# Side-chain swaps in an antibody Fv against a LuxR-type HTH domain

An antibody that meets a helix end and its flanking loops has to cover greasy side chains, pair exposed backbone groups and accommodate positive charges, all within a small area. That was the problem posed by this HTH luxR-type domain-containing protein from Bacteroidota, of which the sequence below may be a single domain. Every structure and binding effect described here is a computational prediction, not a measurement.

Target sequence: MNREKDVVPSIMGIDTQDIKMIELIAEGRTYSEISEELKVKPSKVETLRKLLISKTRTRNTASLVSFAYRYGLLKV

Starting Fv: VH: QVQLVQSGAEVKKPGASVKLSCKASGYTFTSASMHWVRQAPGQSLEWLGWILILNGNTQYSQKFQDRVTITRDTSARTSYMELSSLRSGDTAVYFCARFDLSPLLLALDYWGKGTLVTVSS VL: DIQMTQSPDSLAVSLGERATINCKSSQSLLPNDNGDNVLAWYQQKPGQPPKVLIYWGSTRASGVPDRFSASGSGTDFTLTISSLQAADVAVYYCHQSHQPRHTFGQGTKVEIK

This is the structural model for those sequences.
């Protein structure tokens, strides 16, 4: 059983909460502030961030934000 | 299985507007963007714009930005493209196509069959 | 906007021989953070919508025969059909999604000689 991304593409669900998290990241909010805004535990913020990076196949938080603007997840 | 069903052919006079539809099935409609691309008879593909279904954000071709509007109705799983101030040069087949936001694809992987719009005086 | 220029506009190739199509972008298609070009190739047969062949510059889409390959980086890209078959008679387009506003090349028509 192989869960790692490979040659089989998948469409990953990016929901409204995911977009809100990316918005807060792009605004420069701290993880503590993101935790409060999204009503999730601070440890969940890091988990959600890592998942978003995996879903979008970006390299880090900066490239996640760039990806979001490029493809319309965030508005300039 | 993904399917994009487009509305029927249109005949219009110069100066009119046309609104075309593209109904999607076989996938989660909010998980992708919808693109509109046209092709005049015997000519190249010409990108018009996209709409991200989840949030309604759009981007338009610079050439068409003053005349094109792309919308969606999420509950109807349908995207619309409206082109105003039609002229004879707008005669073309208009396609909708799904843009896969998987990080590995980033491509127009499913296309509708196209809608012919004829603009003649 | 990024201009995409294909060459040649058309070519005729004998069955079983190699067809080579070039695409040049006016700006680099390397995203800063991914290292791969955000470029796709499409095949369009008469009376049909386009069909994706290649994405991310060189990755074949599912079901595409391995006689189709693509290479290139930055601004210069190539689609190759290693052994042309009758089913490959079509118009081929390159397409960039590196910027929010997308563009296609003007197309290259491939015919049997």
């Amino acid at each position: 059983m192989n869960r790692e991304k490979d040659v089989v593409p998948s469409i990953m669900g990016i929901d409204t909460q995911d977009i809100k998290m990316i918005e807060l990241i792009a605004e420069g909010r701290t993880y503590s502030e993101i935790s409060e805004e999204l009503k999730v535990k601070p440890s969940k913020v890091e988990t959600l961030r890592k998942l978003l990076i995996s879903k979008t196949r970006t390299r880090n938080t900066a490239s996640l934000v760039s990806f979001a603007y490029r493809y319309g997840l965030l508005k300039v | 299985q993904v399917q994009l069903v487009q509305s029927g052919a249109e005949v219009k006079k110069p100066g009119a507007s046309v609104k075309l539809s593209c109904k999607a099935s076989g996938y989660t409609f909010t998980s992708a963007s919808m693109h509109w691309v046209r092709q005049a008879p015997g000519q190249s593909l010409e990108w018009l714009g996209w709409i991200l279904i989840l949030n309604g954000n759009t981007q338009y071709s610079q050439k068409f930005q003053d005349r094109v509007t792309i919308t969606r109705d999420t509950s109807a799983r349908t995207s619309y493209m409206e082109l105003s101030s039609l002229r004879s040069g707008d005669t073309a087949v208009y396609f909708c196509a799904r843009f896969d936001l998987s990080p590995l694809l980033l491509a127009l992987d499913y296309w509708g069959k196209g809608t012919l719009v004829t603009v003649s005086s | 906007d990024i201009q995409m220029t294909q060459s040649p506009d058309s070519l005729a190739v004998s069955l079983g021989e190699r067809a080579t199509i070039n695409c040049k972008s006016s700006q680099s298609l390397l995203p800063n953070d991914n290292g791969d070009n955000v470029l796709a190739w499409y095949q369009q047969k008469p009376g049909q919508p386009p069909k994706v062949l290649i994405y991310w510059g060189s990755t074949r889409a599912s079901g595409v025969p391995d006689r189709f390959s693509a290479s290139g980086s930055g601004t210069d890209f190539t689609l190759t059909i290693s052994s042309l078959q009758a089913a490959d008679v079509a118009v081929y387009y390159c397409h960039q999604s590196h910027q929010p506003r997308h563009t296609f090349g003007q197309g290259t028509k491939v015919e049997i000689k």

Heavy-chain residues carry the prefix H:, light-chain residues carry L:, and unprefixed residues belong to the target. Numbering is sequential along each chain. Each mutant was compared with the parent sequence, meaning the best design up to that point.

The starting model centered on the target's Arg70, Tyr71 and Gly72. H:Trp50, H:Phe99 and H:Leu106 lay against Tyr71, while H:Asn55 and H:Asn57 hydrogen-bonded to the Gly72 backbone. CDR-L3 bonded to Arg70 and Tyr71 through its own main chain.

## 1. H:S31G, H:N55D, H:F99V

When H:S31G, H:N55D and H:F99V were applied, predicted binding weakened sharply, and no reliable pose emerged. H:Ser31 had only grazed Ile11, but H:Asn55 had bonded to the Gly72 backbone and H:Phe99 had rested on Tyr71. Aspartate lacks the amide hydrogen-bond donor and valine has less reach than a phenyl ring, so either could have contributed.

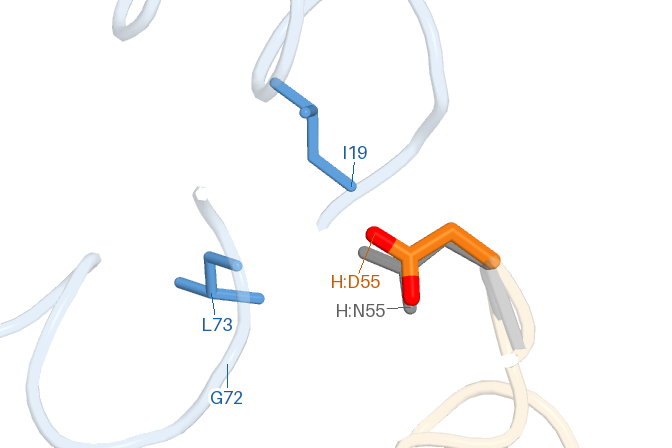
H:N55D laid onto the parent's pose near Ile19, Gly72 and Leu73, with the old side chain gray, the new one orange and target residues blue. Only one of the repeated predictions is pictured each time, with dashes for its possible hydrogen bonds; the description keeps to bonds found in a majority of the models.

## 2. H:N57D, L:P100Y

The binder with H:N57D and L:P100Y was a far weaker predicted hit than the parent sequence and could not be placed with confidence. H:Asn57 had bonded to the Gly72 backbone and leaned on Lys75, and L:Pro100 had sat against Arg70. A carboxylate might suit the lysine, but it cannot donate to a backbone carbonyl. Losing proline may also have loosened CDR-L3.

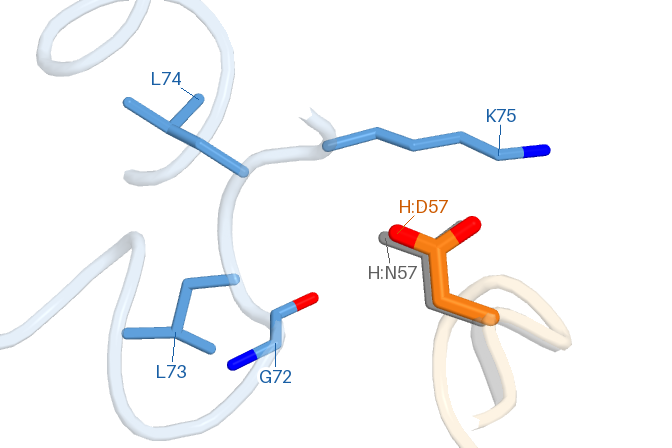
H:N57D laid onto the parent's pose, beside Gly72, Leu73 and Lys75.

## 3. H:L52W, H:N57Q

Our calculations indicated that H:L52W with H:N57Q strongly disfavored complex formation, leaving no trustworthy pose. H:Leu52 had covered Gly72 and Leu73, where a broad indole may have fitted poorly. Glutamine preserved the amide of H:Asn57, but its extra methylene could have misaligned the bond to Gly72.

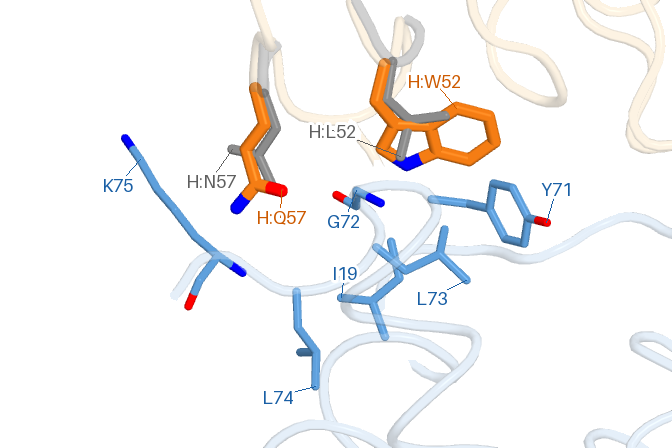
H:L52W and H:N57Q laid onto the parent's pose around Gly72, Leu73 and Lys75.

## 4. H:L54G, H:F99W

In the H:L54G, H:F99W mutant, the predicted hold on the target was weaker and the pose was uncertain. Glycine removed the side chain that had touched Ile19, and tryptophan enlarged the ring that had met Tyr71. Lost hydrophobic cover and crowding were both plausible causes.

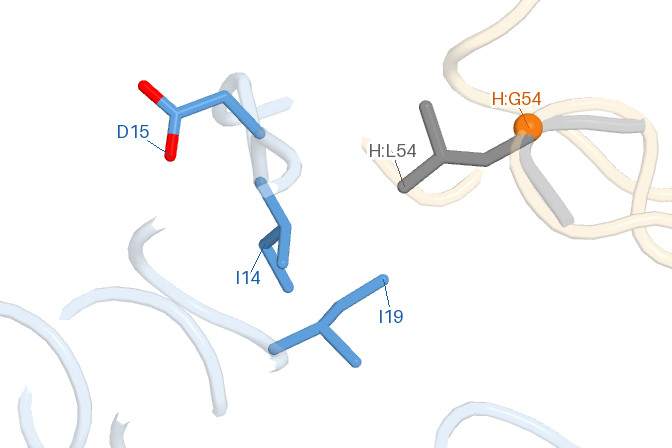
H:L54G laid onto the parent's pose near Ile14, Asp15 and Ile19.

## 5. H:S102N, L:S97A

For H:S102N and L:S97A, predicted affinity improved, and this mutant became the parent sequence. H:Ser102 had lacked a stable contact, whereas asparagine reached Gly13. The pose shifted, adding a main-chain hydrogen bond between H:Leu101 and Ile14 and bringing L:Asp36 against Arg57. L:Ala97 kept the bond to Tyr71, which used the binder's backbone and needed no hydroxyl. The gain may have come from CDR-H3 engaging the target's N-terminal loop, though neither swap was tested alone.

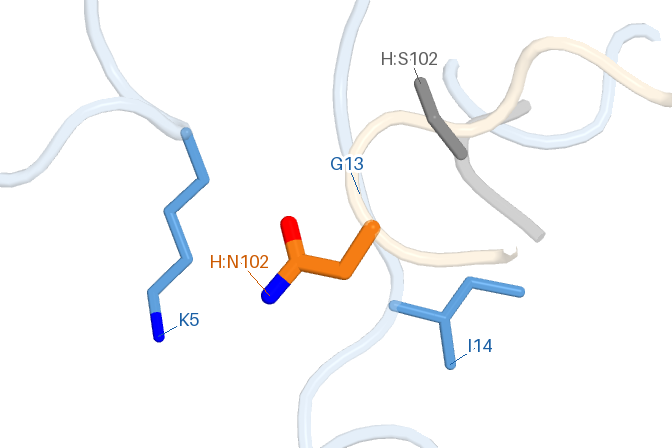
H:S102N near Lys5, Gly13 and Ile14, with the parent laid onto the mutant's pose.

## 6. H:F99I, L:V38L, L:P100Q

With H:F99I, L:V38L and L:P100Q in place, binding was expected to weaken greatly, and no convincing complex formed in the model. The swaps removed the phenyl ring beside Tyr71 and the proline beside Arg70, and lengthened a valine that had just brushed Tyr71. Disturbing both chains' grip on this helix end may have been too much.

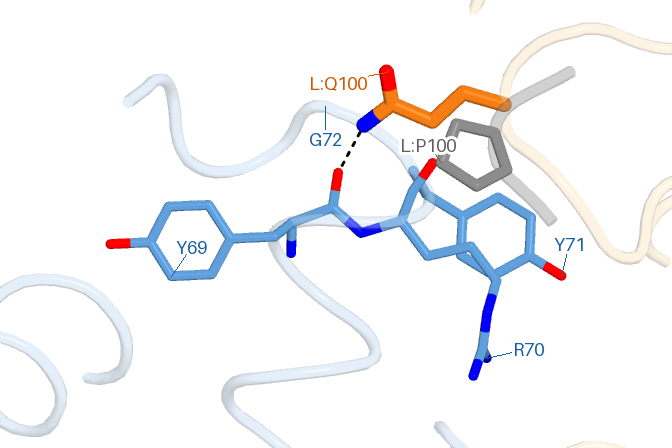
L:P100Q beside Tyr69, Arg70, Tyr71 and Gly72.

## 7. H:L52G, H:L101D, H:N102Q

The binder carrying H:L52G, H:L101D and H:N102Q was predicted to be a much weaker hit, with no dependable pose. Glycine gave up the leucine's cover of Gly72 and Leu73. The other swaps altered the residues that had bonded to Ile14 and touched Gly13. Aspartate could in principle keep a main-chain bond, but its charge may have been unwelcome beside a hydrophobic loop.

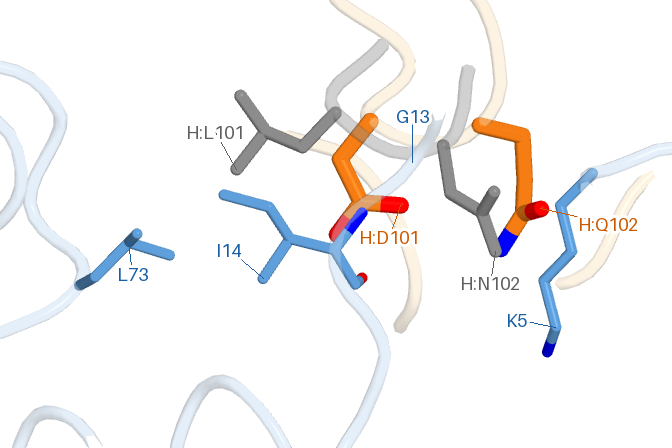
H:L101D and H:N102Q laid onto the parent's pose near Gly13, Ile14 and Leu73.

## 8. H:N57Q, L:P100Y

Calculations on H:N57Q with L:P100Y showed complex formation to be heavily disfavored, and the binding geometry was unresolved. As in mutant 2, the asparagine at Gly72 and Lys75 was replaced together with the proline at Arg70. Keeping a neutral amide did not rescue the combination, so its length, the new tyrosine or both may have been responsible.

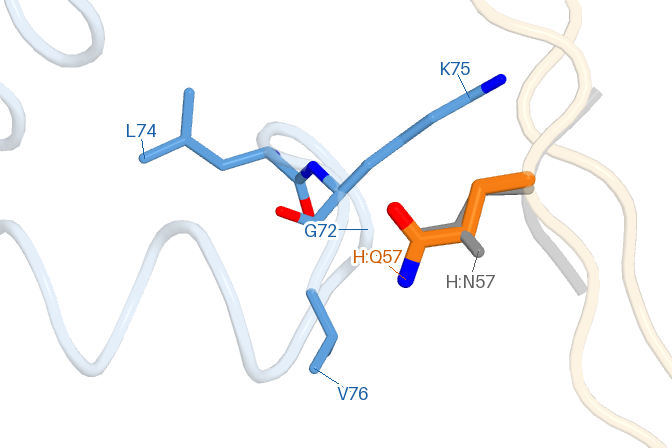
H:N57Q beside Gly72, Leu74, Lys75 and Val76.

## 9. H:L52H, L:Y55K, L:A97M

In the H:L52H, L:Y55K, L:A97M mutant, the modelled hold was far weaker, again without a credible pose. Histidine put a polar ring where leucine had covered Gly72 and Leu73, and methionine added bulk where the binder's backbone had bonded to Tyr71. L:Tyr55, a framework residue, had made no lasting contact, so any effect of that swap may have been indirect.

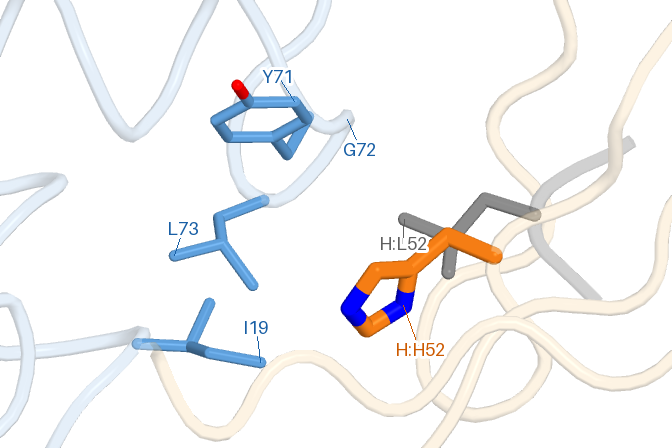
H:L52H near Ile19, Tyr71, Gly72 and Leu73.

## 10. L:P31Y, L:V38L, L:H102Q

For L:P31Y, L:V38L and L:H102Q, computed affinity rose, and all three were carried forward. L:Pro31 had made no steady contact, but tyrosine hydrogen-bonded to the Thr56 backbone and lay against Thr56, Arg57, Thr58 and Phe67. Its ring and hydroxyl appeared well matched to this mixed surface. L:Leu38 reached Arg70, where valine had only skimmed Tyr71, and L:Gln102 gained a faint touch on Tyr71. The pose moved, and L:Asp36 lost its packing on Arg57. L:V38L had also appeared in mutant 6, suggesting that the other swaps or the context had caused that decline.

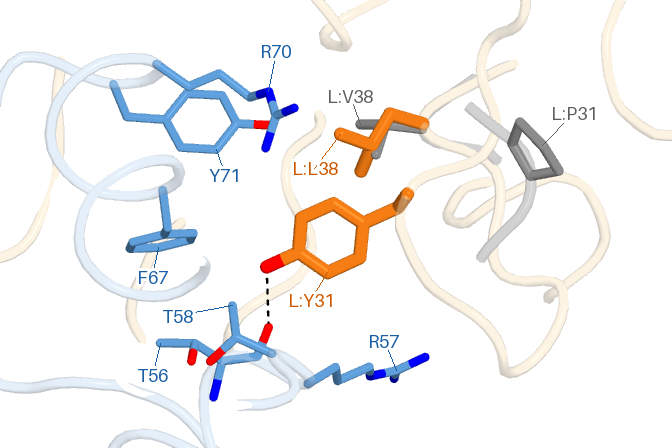
L:P31Y and L:V38L near Thr56, Arg57, Phe67 and Arg70, with the parent laid onto the mutant's pose.

## 11. L:W56L, L:A97S, L:Q99S

When L:W56L, L:A97S and L:Q99S were introduced, predicted binding strengthened, giving a new parent sequence. Leucine largely withdrew from Arg57, which the tryptophan had pressed against, while H:Pro103 gained contact with Arg57 and Met12. The smaller side chain may have made room for CDR-H3. The restored L:Ser97 kept the backbone bond to Tyr71, and L:Ser99 stayed as marginal to Arg70 as the glutamine had been.

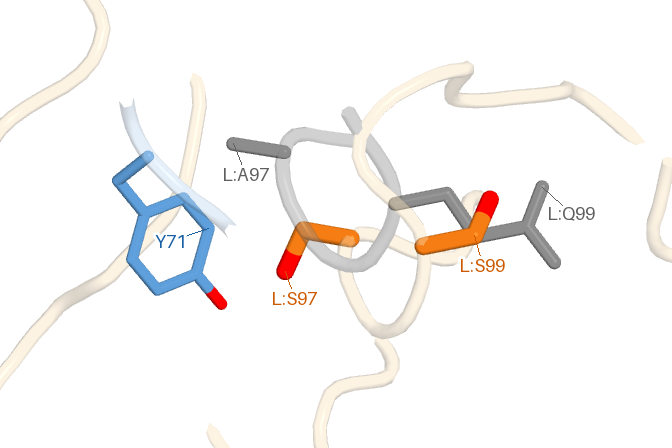
L:A97S and L:Q99S beside Tyr71.

## 12. H:I53P, L:L38A

The binder with H:I53P and L:L38A was a weaker computed hit than the parent sequence. Alanine lost the leucine's contact with Arg70 and merely grazed Tyr71. H:53 had no steady contact before or after, but proline may have reshaped CDR-H2. In the shifted pose, H:Leu52 left Ile11, and H:Leu54 traded Pro9 and Ile11 for Ile19. New hydrogen bonds to the Leu73 and Met12 backbones apparently did not compensate.

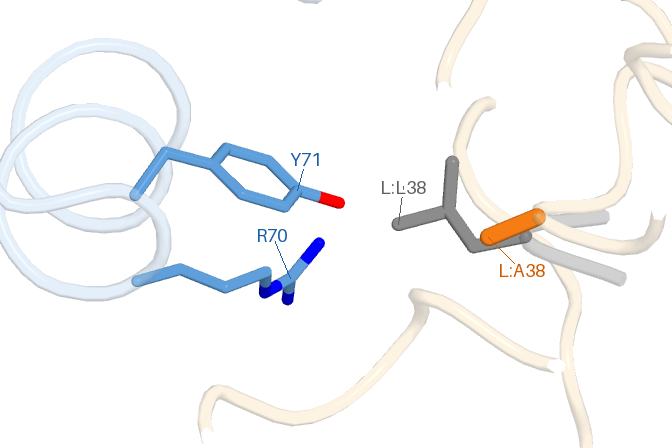
L:L38A beside Arg70 and Tyr71.

## 13. H:L106F, L:D33N, L:L56F

Our modelling indicated that H:L106F, L:D33N and L:L56F together disfavored complex formation. The new rings did add contact: H:Phe106 reached Phe67 as well as Tyr71, and L:Phe56 settled on Arg57. However, neutralizing L:Asp33 reduced its salt bridge with Arg59 to a hydrogen bond, and CDR-H2 slid from Pro9 and Ile11 toward Ile19. Those losses may have outweighed the added packing.

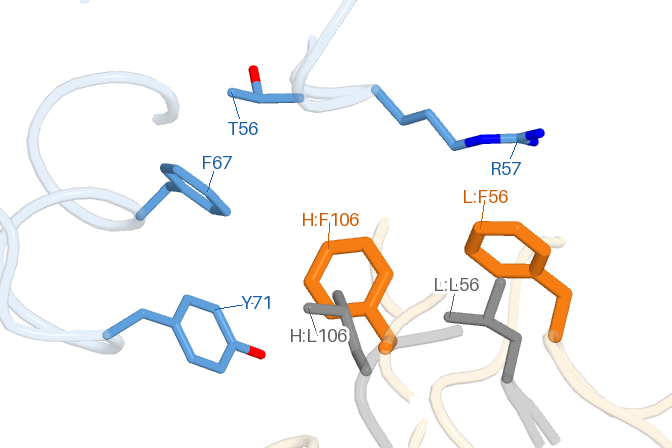
H:L106F and L:L56F among Thr56, Arg57, Phe67 and Tyr71.

## 14. H:F29Y, H:L52Y, H:L104Y

In the H:F29Y, H:L52Y, H:L104Y mutant, the predicted hold was about the same, so the parent sequence was retained. H:29 stayed out of the interface. H:Tyr52 still covered Gly72 and Leu73 but lost Ile11, showing that a ring could be accommodated there. H:Tyr104 kept Arg57 and added Pro9, and H:Asn55 gained a bond to the Leu73 backbone, while H:Leu54 released Pro9 and Ile11. Gains and losses seemed to cancel.

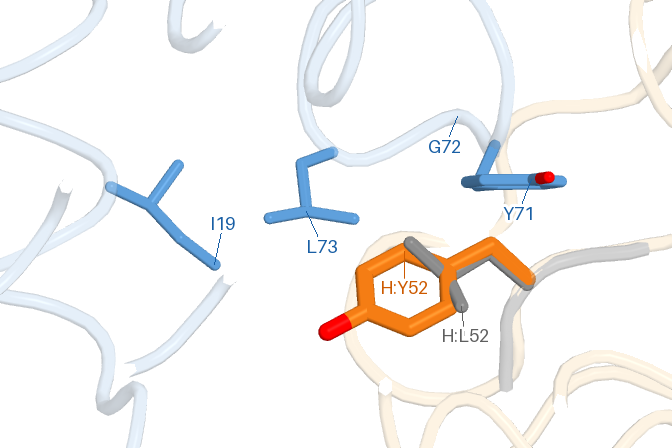
H:L52Y near Ile19, Gly72 and Leu73, with the parent laid onto the mutant's pose.

## 15. L:Y31D, L:N32D, L:S97D

For L:Y31D, L:N32D and L:S97D, predicted affinity declined. L:Asp31 lost the tyrosine's bond to Thr56 and its packing on Arg57, Thr58 and Phe67, and only brushed Arg70. L:32 exchanged a bond to the Arg57 backbone for one from its own backbone to Arg59. L:Asp97 still bonded to Tyr71 and also packed against it, but L:Asp33 lost its Arg59 salt bridge while picking up Thr58 and Ser63. Even on this basic surface, extra negative charge seemed a poor substitute for fit.

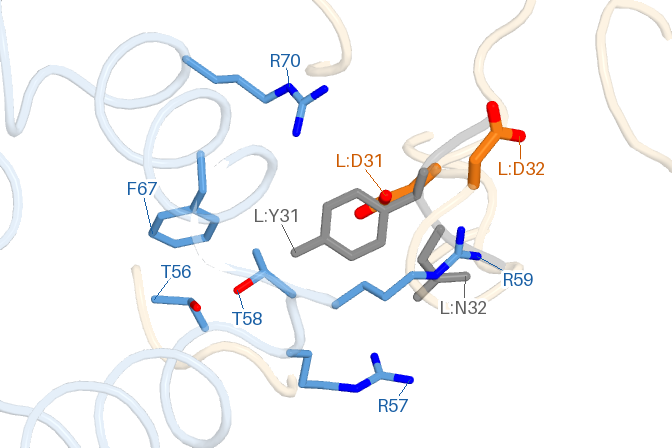
L:Y31D and L:N32D near Thr56, Arg57, Arg59, Phe67 and Arg70.

## 16. L:N34D, L:L56W, L:H98L

Once L:N34D, L:L56W and L:H98L were applied, binding was predicted to weaken. L:34 lost its slight touch on Arg57, and L:Leu98 preserved the main-chain bond to Arg70. Tryptophan returned to Arg57, while H:Pro103 lost Met12 and Thr56 and H:Leu101 lost Tyr71. This partly reversed mutant 11, supporting the inference that bulk at L:56 competed with CDR-H3.

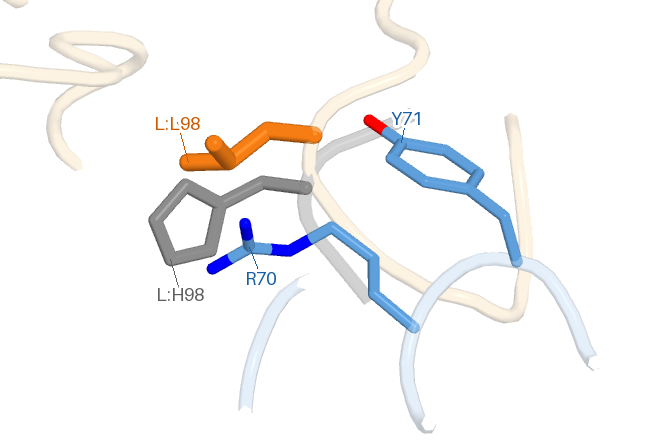
L:H98L beside Arg70 and Tyr71.

## 17. H:Y27H, L:N32S, L:S97W

The binder bearing H:Y27H, L:N32S and L:S97W was a far weaker predicted hit. H:27 had no steady contact in either form, and the shorter L:Ser32 lost the bond to the Arg57 backbone. L:Trp97 kept its backbone bond and added packing on Tyr71, but the pose shifted and both H:Phe99 and H:Leu101 came off that tyrosine. The indole may have displaced these more useful partners.

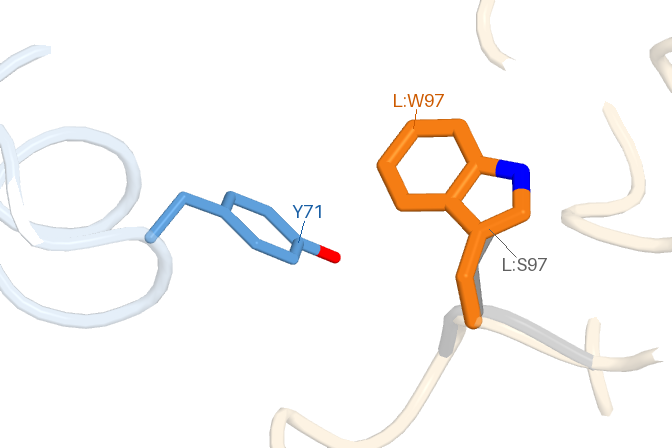
L:S97W beside Tyr71, with the parent laid onto the mutant's pose.

## The best design and the target's preferences

Mutant 11 was the best overall, with a confidently modelled interface and far better predicted binding than the start. It carried H:S102N, L:P31Y, L:V38L, L:W56L, L:Q99S and L:H102Q, with L:97 back at serine.

Final Fv: VH: QVQLVQSGAEVKKPGASVKLSCKASGYTFTSASMHWVRQAPGQSLEWLGWILILNGNTQYSQKFQDRVTITRDTSARTSYMELSSLRSGDTAVYFCARFDLNPLLLALDYWGKGTLVTVSS VL: DIQMTQSPDSLAVSLGERATINCKSSQSLLYNDNGDNLLAWYQQKPGQPPKVLIYLGSTRASGVPDRFSASGSGTDFTLTISSLQAADVAVYYCHQSHSPRQTFGQGTKVEIK

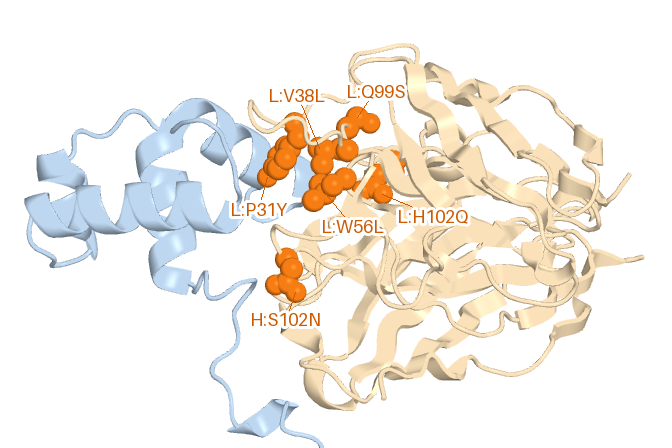
The final complex, with the target pale blue, the binder pale orange and side chains that differ from the start as orange spheres.

Because swaps came in groups, the preferences of individual positions remain inferences. The predictions favored surrounding Tyr71 with the hydrophobic H:Trp50, H:Phe99, H:Leu101 and H:Leu106, while keeping serine or alanine at L:97. They favored short amides at H:55 and H:57 for the Gly72 backbone, and L:Leu38 and L:Pro100 against Arg70. Leucines at H:52 and H:54 covered Pro9 and Ile11 between them, with tyrosine tolerated at H:52, and H:Asn102 and H:Pro103 met Met12.

Along the Thr56 to Arg59 stretch, the predictions favored tyrosine at L:31, asparagine at L:32, and aspartates at L:33 and L:36 placed to form salt bridges with Arg59 and Arg57. They argued against adding acids indiscriminately, replacing H:Phe99, L:Pro100 or the CDR-H2 asparagines, and putting large rings at L:56 or L:97, where added contacts came with losses elsewhere.